# Designing a minibinder for a DUF488 protein

The starting design is a 64-residue minibinder with three helices, docked against a DUF488 domain-containing protein from Chloroflexota.

Target sequence: MALDRKRRRIVTRPAEEIDFYTVGYQGRDIVSFVASLTQARVETLLDIRFTPVSMYKPAFSRKNLETALSAAGIDYLHMPDLGVPSEVRKQAAQSGRRSDIWAWYDEYVVSRFAEGNLDWFFNSANHPIAMMCVERDPRDCHRHLLADALSRHGLISRDI

Starting binder: QLSFAEIIEILAEKIQKEVPDVQPEFAKDLLLNAFEESDSGKSKEEIQKDVISFLKEEEKKEKQ

Predicted structure:
Amino acid sequence: MALDRKRRRIVTRPAEEIDFYTVGYQGRDIVSFVASLTQARVETLLDIRFTPVSMYKPAFSRKNLETALSAAGIDYLHMPDLGVPSEVRKQAAQSGRRSDIWAWYDEYVVSRFAEGNLDWFFNSANHPIAMMCVERDPRDCHRHLLADALSRHGLISRDI
Amino acid sequence: QLSFAEIIEILAEKIQKEVPDVQPEFAKDLLLNAFEESDSGKSKEEIQKDVISFLKEEEKKEKQ
Repeated sequence: MALDRKRRRIVTRPAEEIDFYTVGYQGRDIVSFVASLTQARVETLLDIRFTPVSMYKPAFSRKNLETALSAAGIDYLHMPDLGVPSEVRKQAAQSGRRSDIWAWYDEYVVSRFAEGNLDWFFNSANHPIAMMCVERDPRDCHRHLLADALSRHGLISRDI
Repeated sequence: QLSFAEIIEILAEKIQKEVPDVQPEFAKDLLLNAFEESDSGKSKEEIQKDVISFLKEEEKKEKQ
């Protein structure tokens, strides 16, 4: 009896287990942004901006954002130590190389928070978390480095 | 020709003259955030004015 390989469907894998999310708010309004988090069942937004202020999208400044998230049952936590200080951003702008930010972030942030003990990640908030900065593309933001480092511990992530 | 970092320093100095109580690092953070978020290509002068307006409005709230 020959196996019917032509009728073997690609078994739809169970929904990928996602341990955490990353997200940027560029190009989004607050309503669609919060809806994306709710659809992903995010419990906590982890704000990894050094200075959580958006003058041109004030709904994404810390106080307004926290209020909108709370109305949707989502906790807000700001961790500026996971952000990029203005001096680092200024020096990278002076050199003309955004990759200088990445090198700094690996050396000073990933090394402290993501290459050893992850108690801060597991114990600081209700999961799953979404780690947020500005840029729509995670590769333009330091969040991709943090996500990659966490993934080396076996955690699976998805950018929303 | 001025580098972007030199422009940030100059704009921050001008902001501090208009808003003397602002922390210099915070003014620079706001400028950097504004340049990053300025998809519309706002000029540095427009961004400077926007930061000054924002800071003056924040001062009014703090005095309430």

All structures and binding effects here are computed, and none has been tested by experiment.

Binder helix 1 rests on the target helix carrying Lys90, Ala93 and Gln94. Helix 2 runs past target Ser86 and Arg89 and along a target loop spanning Thr51 to Tyr56, which helix 3 also touches. Each mutant is built on, and compared with, the template, meaning the best design so far. Edits always refer to the binder.

## The polar face of helix 2

Is Glu36Val/Lys42His predicted to strengthen the binder's hold on the target?

Result: No, predicted binding gets weaker. Glu36 forms a salt bridge with target Arg89, though it also lies near the like charge of target Glu135. Valine simply rests against that glutamate, while His42 touches target Tyr56 as the lysine did. A nonpolar side chain may be a poor fit between these charges.

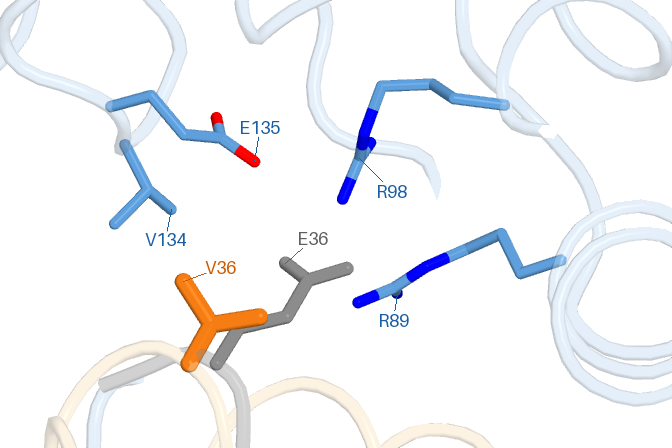
Glu36Val near target Arg89 and Glu135, with the old side chain gray, the new one orange and target residues blue. These views use one predicted model apiece and draw its polar contacts as dashes; some don't hold up in repeat predictions, and the text doesn't count them.

Which word fits the predicted binding of Asn33Asp/Glu37Phe: stronger or weaker?

Result: Much weaker. Asp33 makes a salt bridge with target Arg89 but loses the asparagine's hydrogen bonds to the backbone of target Thr51 and Val53. Unlike an amide, a carboxylate cannot donate such bonds. Phe37 gives up hydrogen bonds to target Tyr25 and Ser54 and lies against target Val134 and Glu135. Either loss could be responsible.

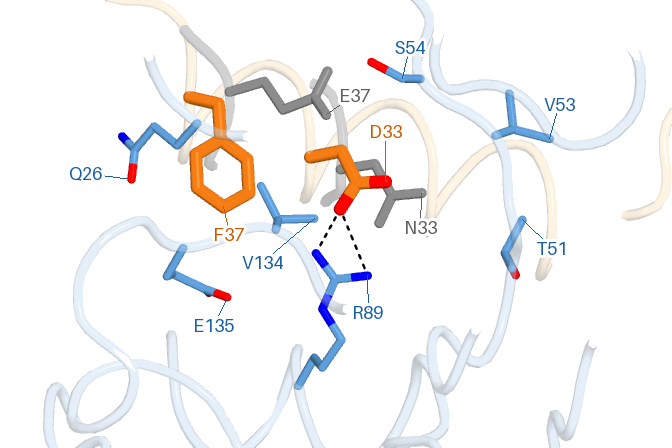
Asn33Asp/Glu37Phe with target Thr51, Val53, Ser54, Arg89, Val134 and Glu135.

How would you characterise the modelled effect of Glu25Tyr/Glu37Met?

Result: Very unfavourable: modelled binding suffers badly. The new tyrosine trades a hydrogen bond to target Ser86 for contact with target Phe50. Met37 reaches target Lys57 and Val134 but cannot replace the glutamate's hydrogen bonds, and binder Asn33 loses its bond to the backbone of target Thr51. The added packing apparently fails to repay these polar losses.

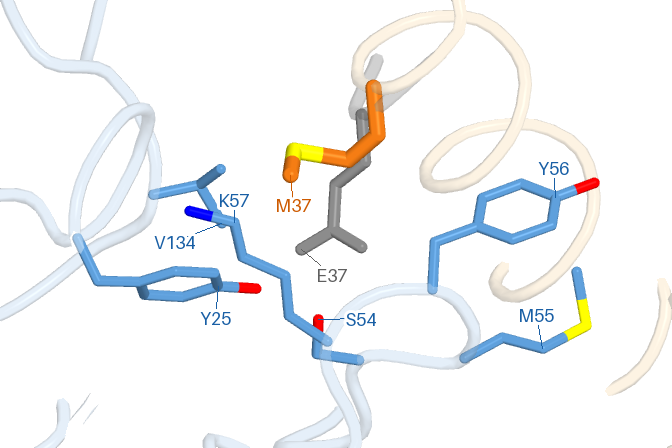
Glu37Met with target Tyr25, Ser54, Lys57 and Val134.

Should Glu36Ala/Asp50Ser give a firmer hold on the target?

Result: No, binding is predicted to get far weaker. Ala36 loses the salt bridge to target Arg89, leaving a backbone hydrogen bond to target Gln26. On helix 3, Ser50 still touches target Tyr56 but no longer hydrogen-bonds to it. Both side chains may be too short to engage their polar neighbours.

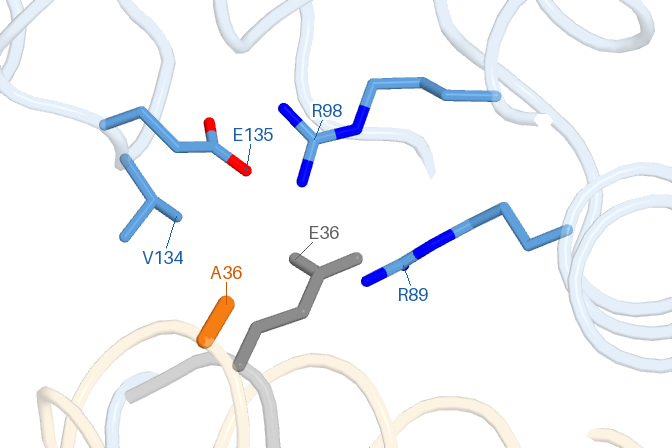
Glu36Ala with target Arg89, Val134 and Glu135.

## The nonpolar contacts

Is the computed binding of Leu30Trp/Lys42Phe stronger or weaker?

Result: Far weaker. Leu30 touches only target Val53, whereas tryptophan spreads over target Thr51, Val53 and Met55. Phe42 keeps the contact with target Tyr56. Elsewhere, target Lys90 switches salt-bridge partners, from binder Glu9 to Glu25 and Asp29. This suggests that the added bulk shifts the binder out of its fit.

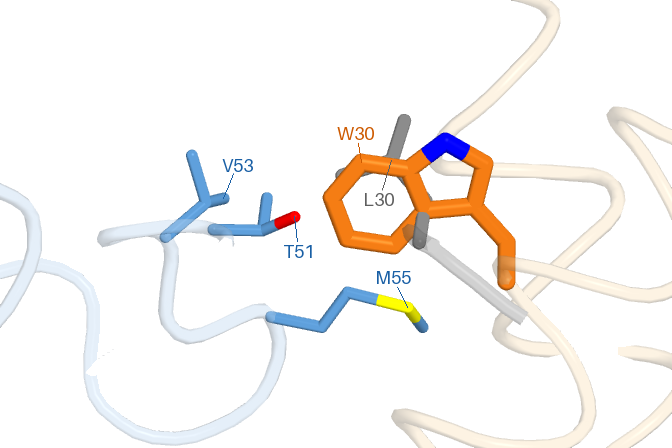
Leu30Trp with target Thr51, Val53 and Met55.

What is the expected effect of Ile15Val/Leu32Phe on binding?

Result: Neutral: expected binding is essentially unaltered, and the template stays. Position 15 has no lasting contact with the target in either form. Phe32 keeps the leucine's contacts with target Ser86 and Arg89, reaches target Lys90 and adds a backbone hydrogen bond to the arginine. There seems to be room for a ring here.

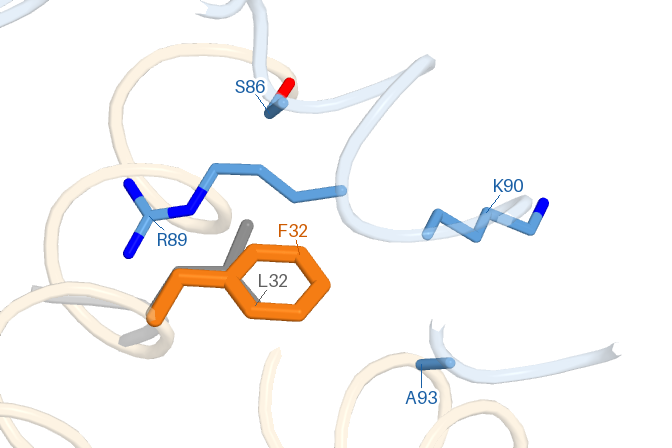
Leu32Phe with target Ser86, Arg89, Lys90 and Ala93.

Do the models suggest that Phe26Ser/Leu30Glu strengthens the hold?

Result: No, modelled binding gets much weaker. In the template, Phe26 covers target Thr51 and Val53, and Leu30 joins it on the valine. The mutant cannot be placed reliably on the target, so its contacts are unknown. A small polar residue and a charged one plausibly dismantle this hydrophobic patch.

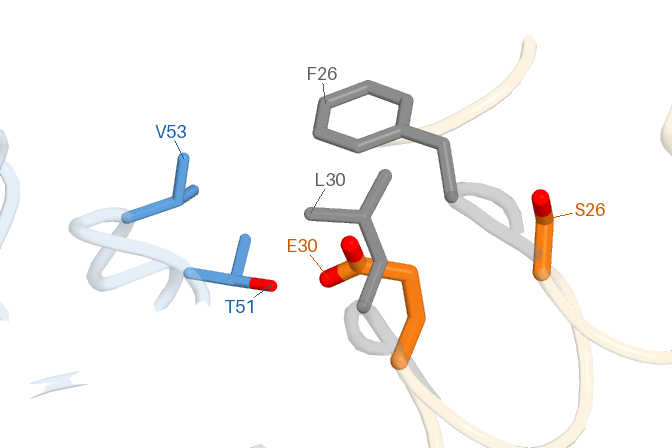
Phe26Ser/Leu30Glu with target Thr51 and Val53.

Pick the word for the predicted binding of Phe4Leu/Phe26Asn: stronger or weaker?

Result: Weaker. Leu4 preserves the contact with target Ala93, but Asn26 makes no consistent contact where the ring covered target Thr51 and Val53. Binder Leu30 also leaves that valine. Position 26 looks the likelier cause, although the edits are not tested separately.

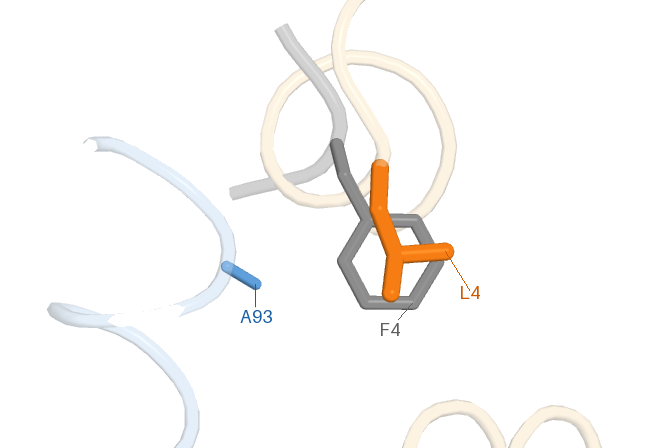
Phe4Leu with target Ala93.

Characterise the computed effect of Phe26Lys/Phe54Tyr on binding.

Result: Unfavourable: computed binding suffers. Tyr54 sits on target Val53 and Met55 just as the phenylalanine did. Lys26, despite its long carbon chain, fails to settle against the target. As with serine and asparagine, the likely cost is the missing hydrophobic ring at position 26.

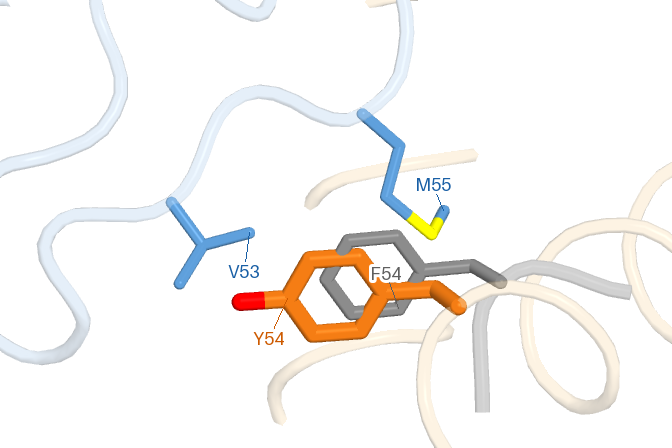
Phe54Tyr with target Val53 and Met55.

Is Phe4Tyr/Val51Phe expected to tighten the binder's grip?

Result: No, a far weaker grip is expected. The template has Phe4 against target Ala93 and Val51 against target Met55. Both edits add bulk, which might crowd the interface or disturb the binder's own helices. The mutant has no dependable modelled position, so contacts cannot settle the matter.

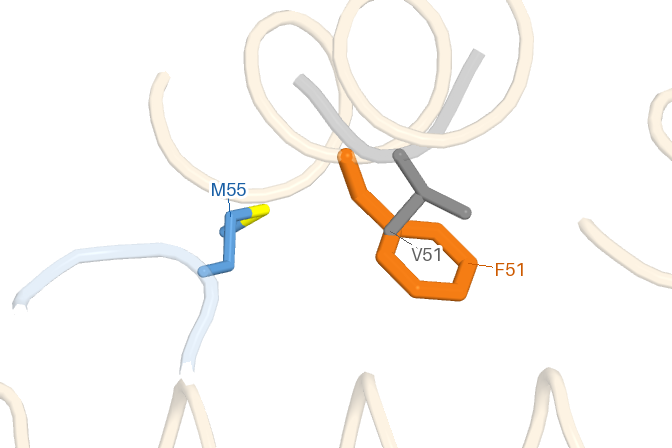
Val51Phe with target Met55.

## Between target Lys90 and Tyr25

Stronger or weaker: what is predicted for the binding of Lys28Glu/Leu32Phe?

Result: Stronger. Lys28 places a positive charge near target Lys90, and glutamate turns that repulsion into a salt bridge with close packing. Phe32 lies against target Arg89 and Lys90. Since Leu32Phe was neutral alongside Ile15Val, the charge reversal is the likelier source of the gain, though the edits may cooperate. This mutant becomes the template, carrying both forward.

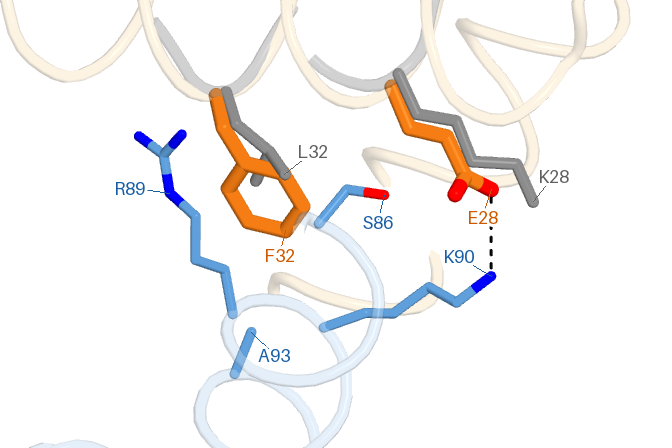
Lys28Glu/Leu32Phe with target Ser86, Arg89, Lys90 and Ala93.

How is Ala34Tyr/Glu37Tyr expected to affect binding?

Result: Very unfavourably: expected binding drops sharply. Ala34 touches target Tyr56, but the larger Tyr34 meets target Met55 instead. Tyr37 hydrogen-bonds to target Glu135 at the expense of the bonds to target Tyr25 and Ser54. Binder Phe4 and Ala5 also leave target Ala93, hinting that the rings displace the binder.

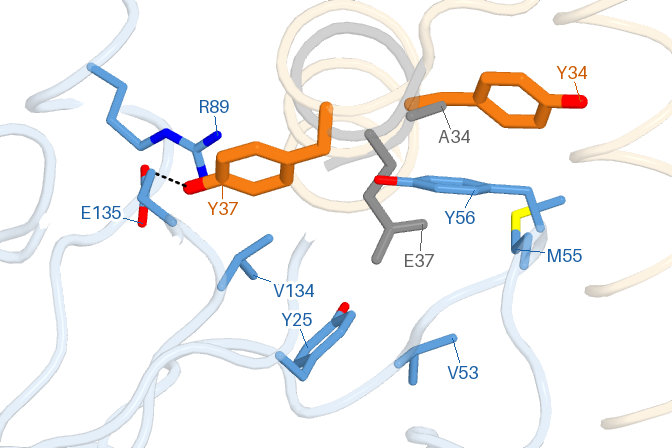
Ala34Tyr/Glu37Tyr with target Tyr25, Met55, Tyr56, Val134 and Glu135.

Does Phe32Tyr/Glu37Ile strengthen the modelled hold on the target?

Result: No, modelled binding gets much weaker. Tyr32 moves off target Arg89 and Lys90 onto Ala93. Ile37 touches target Tyr25 and Val134 but has no group for hydrogen bonding. Binder Asp29 and Asn33 each lose a bond to the target backbone too, so the damage probably extends along helix 2.

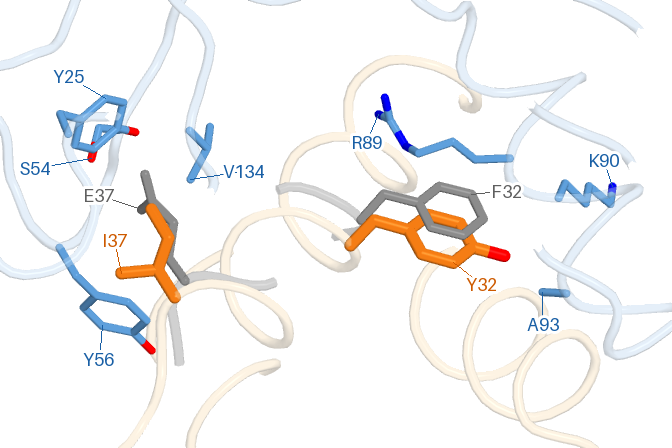
Phe32Tyr/Glu37Ile with target Tyr25, Ser54, Arg89, Lys90 and Ala93.

Which describes the computed binding of Glu37Val/Asp39His: stronger or weaker?

Result: Far weaker. Position 39, in a binder loop, has no regular contact with the target before or after. Val37 only grazes target Tyr56 and Val134, and the hydrogen bonds to target Tyr25 and Ser54 are gone. This points most directly to position 37, though an indirect effect of the histidine remains possible.

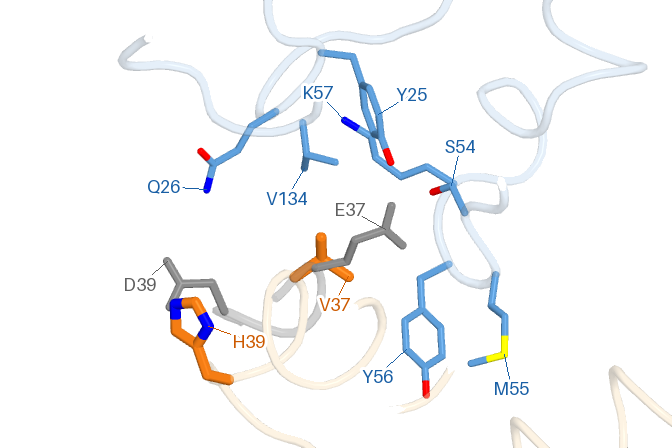
Glu37Val/Asp39His with target Tyr25, Ser54, Tyr56 and Val134.

## The target's loops and neighbouring helix

How would you describe the predicted effect of Asp50Leu/Val51Met?

Result: Strongly unfavourable: predicted binding suffers greatly. Met51 keeps the contact with target Met55. Leu50 stays against target Tyr56 but loses the aspartate's hydrogen bond. Serine lost the same bond in another much poorer mutant, which suggests that it matters, although extra bulk at position 51 may contribute.

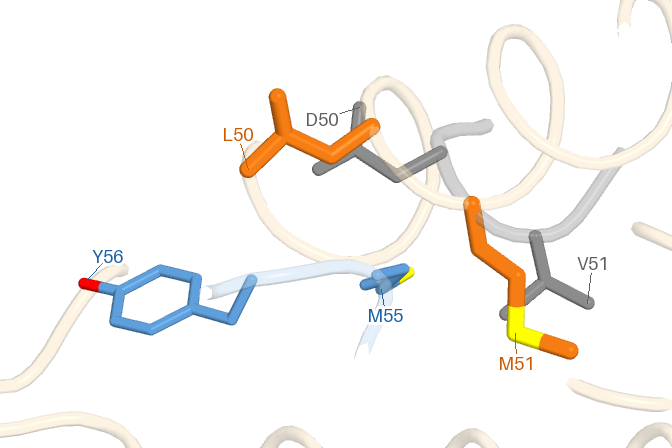
Asp50Leu/Val51Met with target Met55 and Tyr56.

Is the hold on the target predicted to strengthen with Glu28Trp/Glu37Asp?

Result: No, predicted binding gets weaker. Trp28 leans on target Lys90 but forfeits the salt bridge. Asp37 keeps both hydrogen bonds to target Tyr25 and Ser54. That may be why this decline is milder than in the other mutants at position 37, although their companion edits differ.

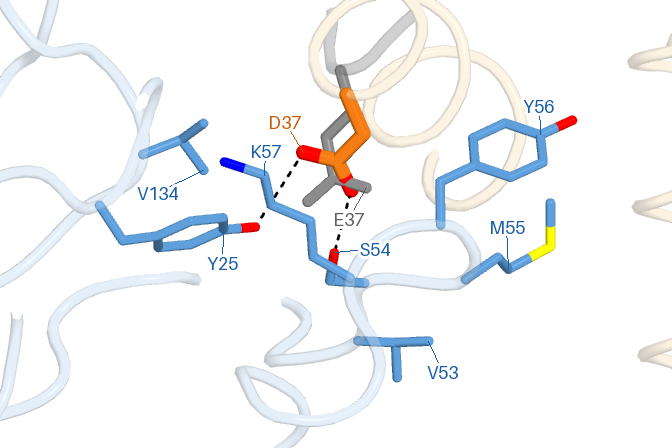
Glu37Asp with target Tyr25, Ser54 and Tyr56.

Pick the word for the modelled binding of Glu36Gln/Phe54Tyr: stronger or weaker?

Result: Stronger. Gln36 gives up the salt bridge to target Arg89, so that bridge appears dispensable. It replaces repulsion from target Glu135 with a hydrogen bond and touches target Val134. Valine and alanine also removed the charge, but their side chains cannot make this bond. Tyr54 keeps its contacts with target Val53 and Met55, and its share of the gain is unknown. Both edits enter the template.

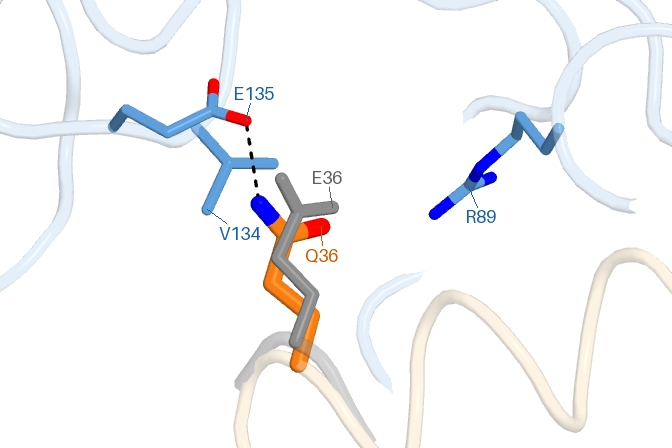
Glu36Gln with target Arg89, Val134 and Glu135.

Characterise the expected effect of Asp29Trp/Ala34Phe on binding.

Result: Highly unfavourable: expected binding falls steeply. In the template, Asp29 links target Thr51 and Ser86 through hydrogen bonds, and Ala34 sits against target Tyr56. The models find no convincing placement for the mutant. Large rings plausibly break that link and crowd positions suited to small residues.

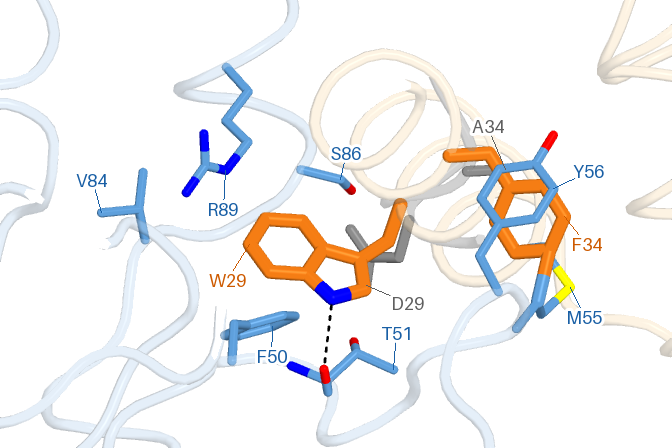
Asp29Trp/Ala34Phe with target Thr51, Tyr56 and Ser86.

Does Glu9Asp/Phe32Ile improve the computed hold on the target?

Result: No, computed binding gets weaker. The shorter Asp9 keeps the salt bridge to target Lys90 but no longer packs against it. Ile32 touches target Ser86, Arg89 and Lys90, while binder Glu28 loses its packing on the lysine and Asn33 loses a bond to the backbone of target Thr51. A looser fit may be the cause, but neither edit can be singled out.

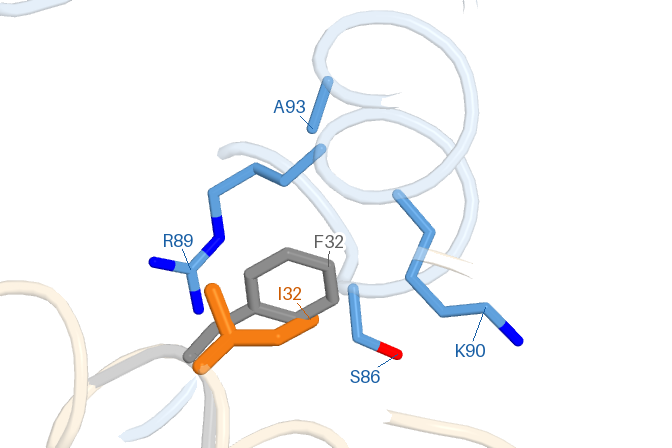
Phe32Ile with target Ser86, Arg89, Lys90 and Ala93.

## The interface as a whole

The best design overall is Lys28Glu/Leu32Phe/Glu36Gln/Phe54Tyr. It is predicted to bind better than the start, and its interface is modelled with confidence.

Final binder: QLSFAEIIEILAEKIQKEVPDVQPEFAEDLLFNAFQESDSGKSKEEIQKDVISYLKEEEKKEKQ

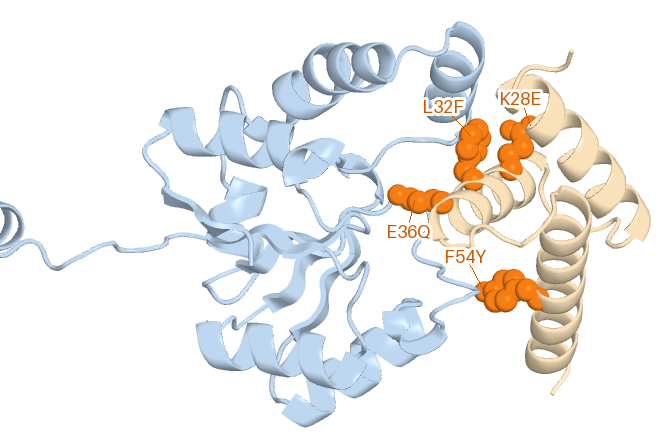
The final complex, with the target pale blue, the binder pale orange and side chains that differ from the start as orange spheres.

What does this target want from a binder? Edits came in pairs, so each preference is an inference. The predictions favor a hydrogen-bonding face on helix 2: Asp29 for target Thr51 and Ser86, Asn33 for the target's loop backbone and Arg89, and a carboxylate at 37 for target Tyr25 and Ser54. On helix 3, Asp50 supplies a further bond to target Tyr56.

They also favor matching the local charges, with glutamates at binder positions 9 and 28 around target Lys90 and a neutral amide at 36 beside target Glu135. Hydrophobic cover comes from binder Phe26, Leu30, Val51 and a ring at 54 over target Thr51, Val53 and Met55, while binder Phe32 lies along target Arg89 and Lys90.

The predictions argue against polar residues at binder position 26, large rings at 29, 30, 34 or 51, and nonpolar replacements at 36, 37 or 50. Above all, they discourage trading well-placed hydrogen bonds for extra bulk.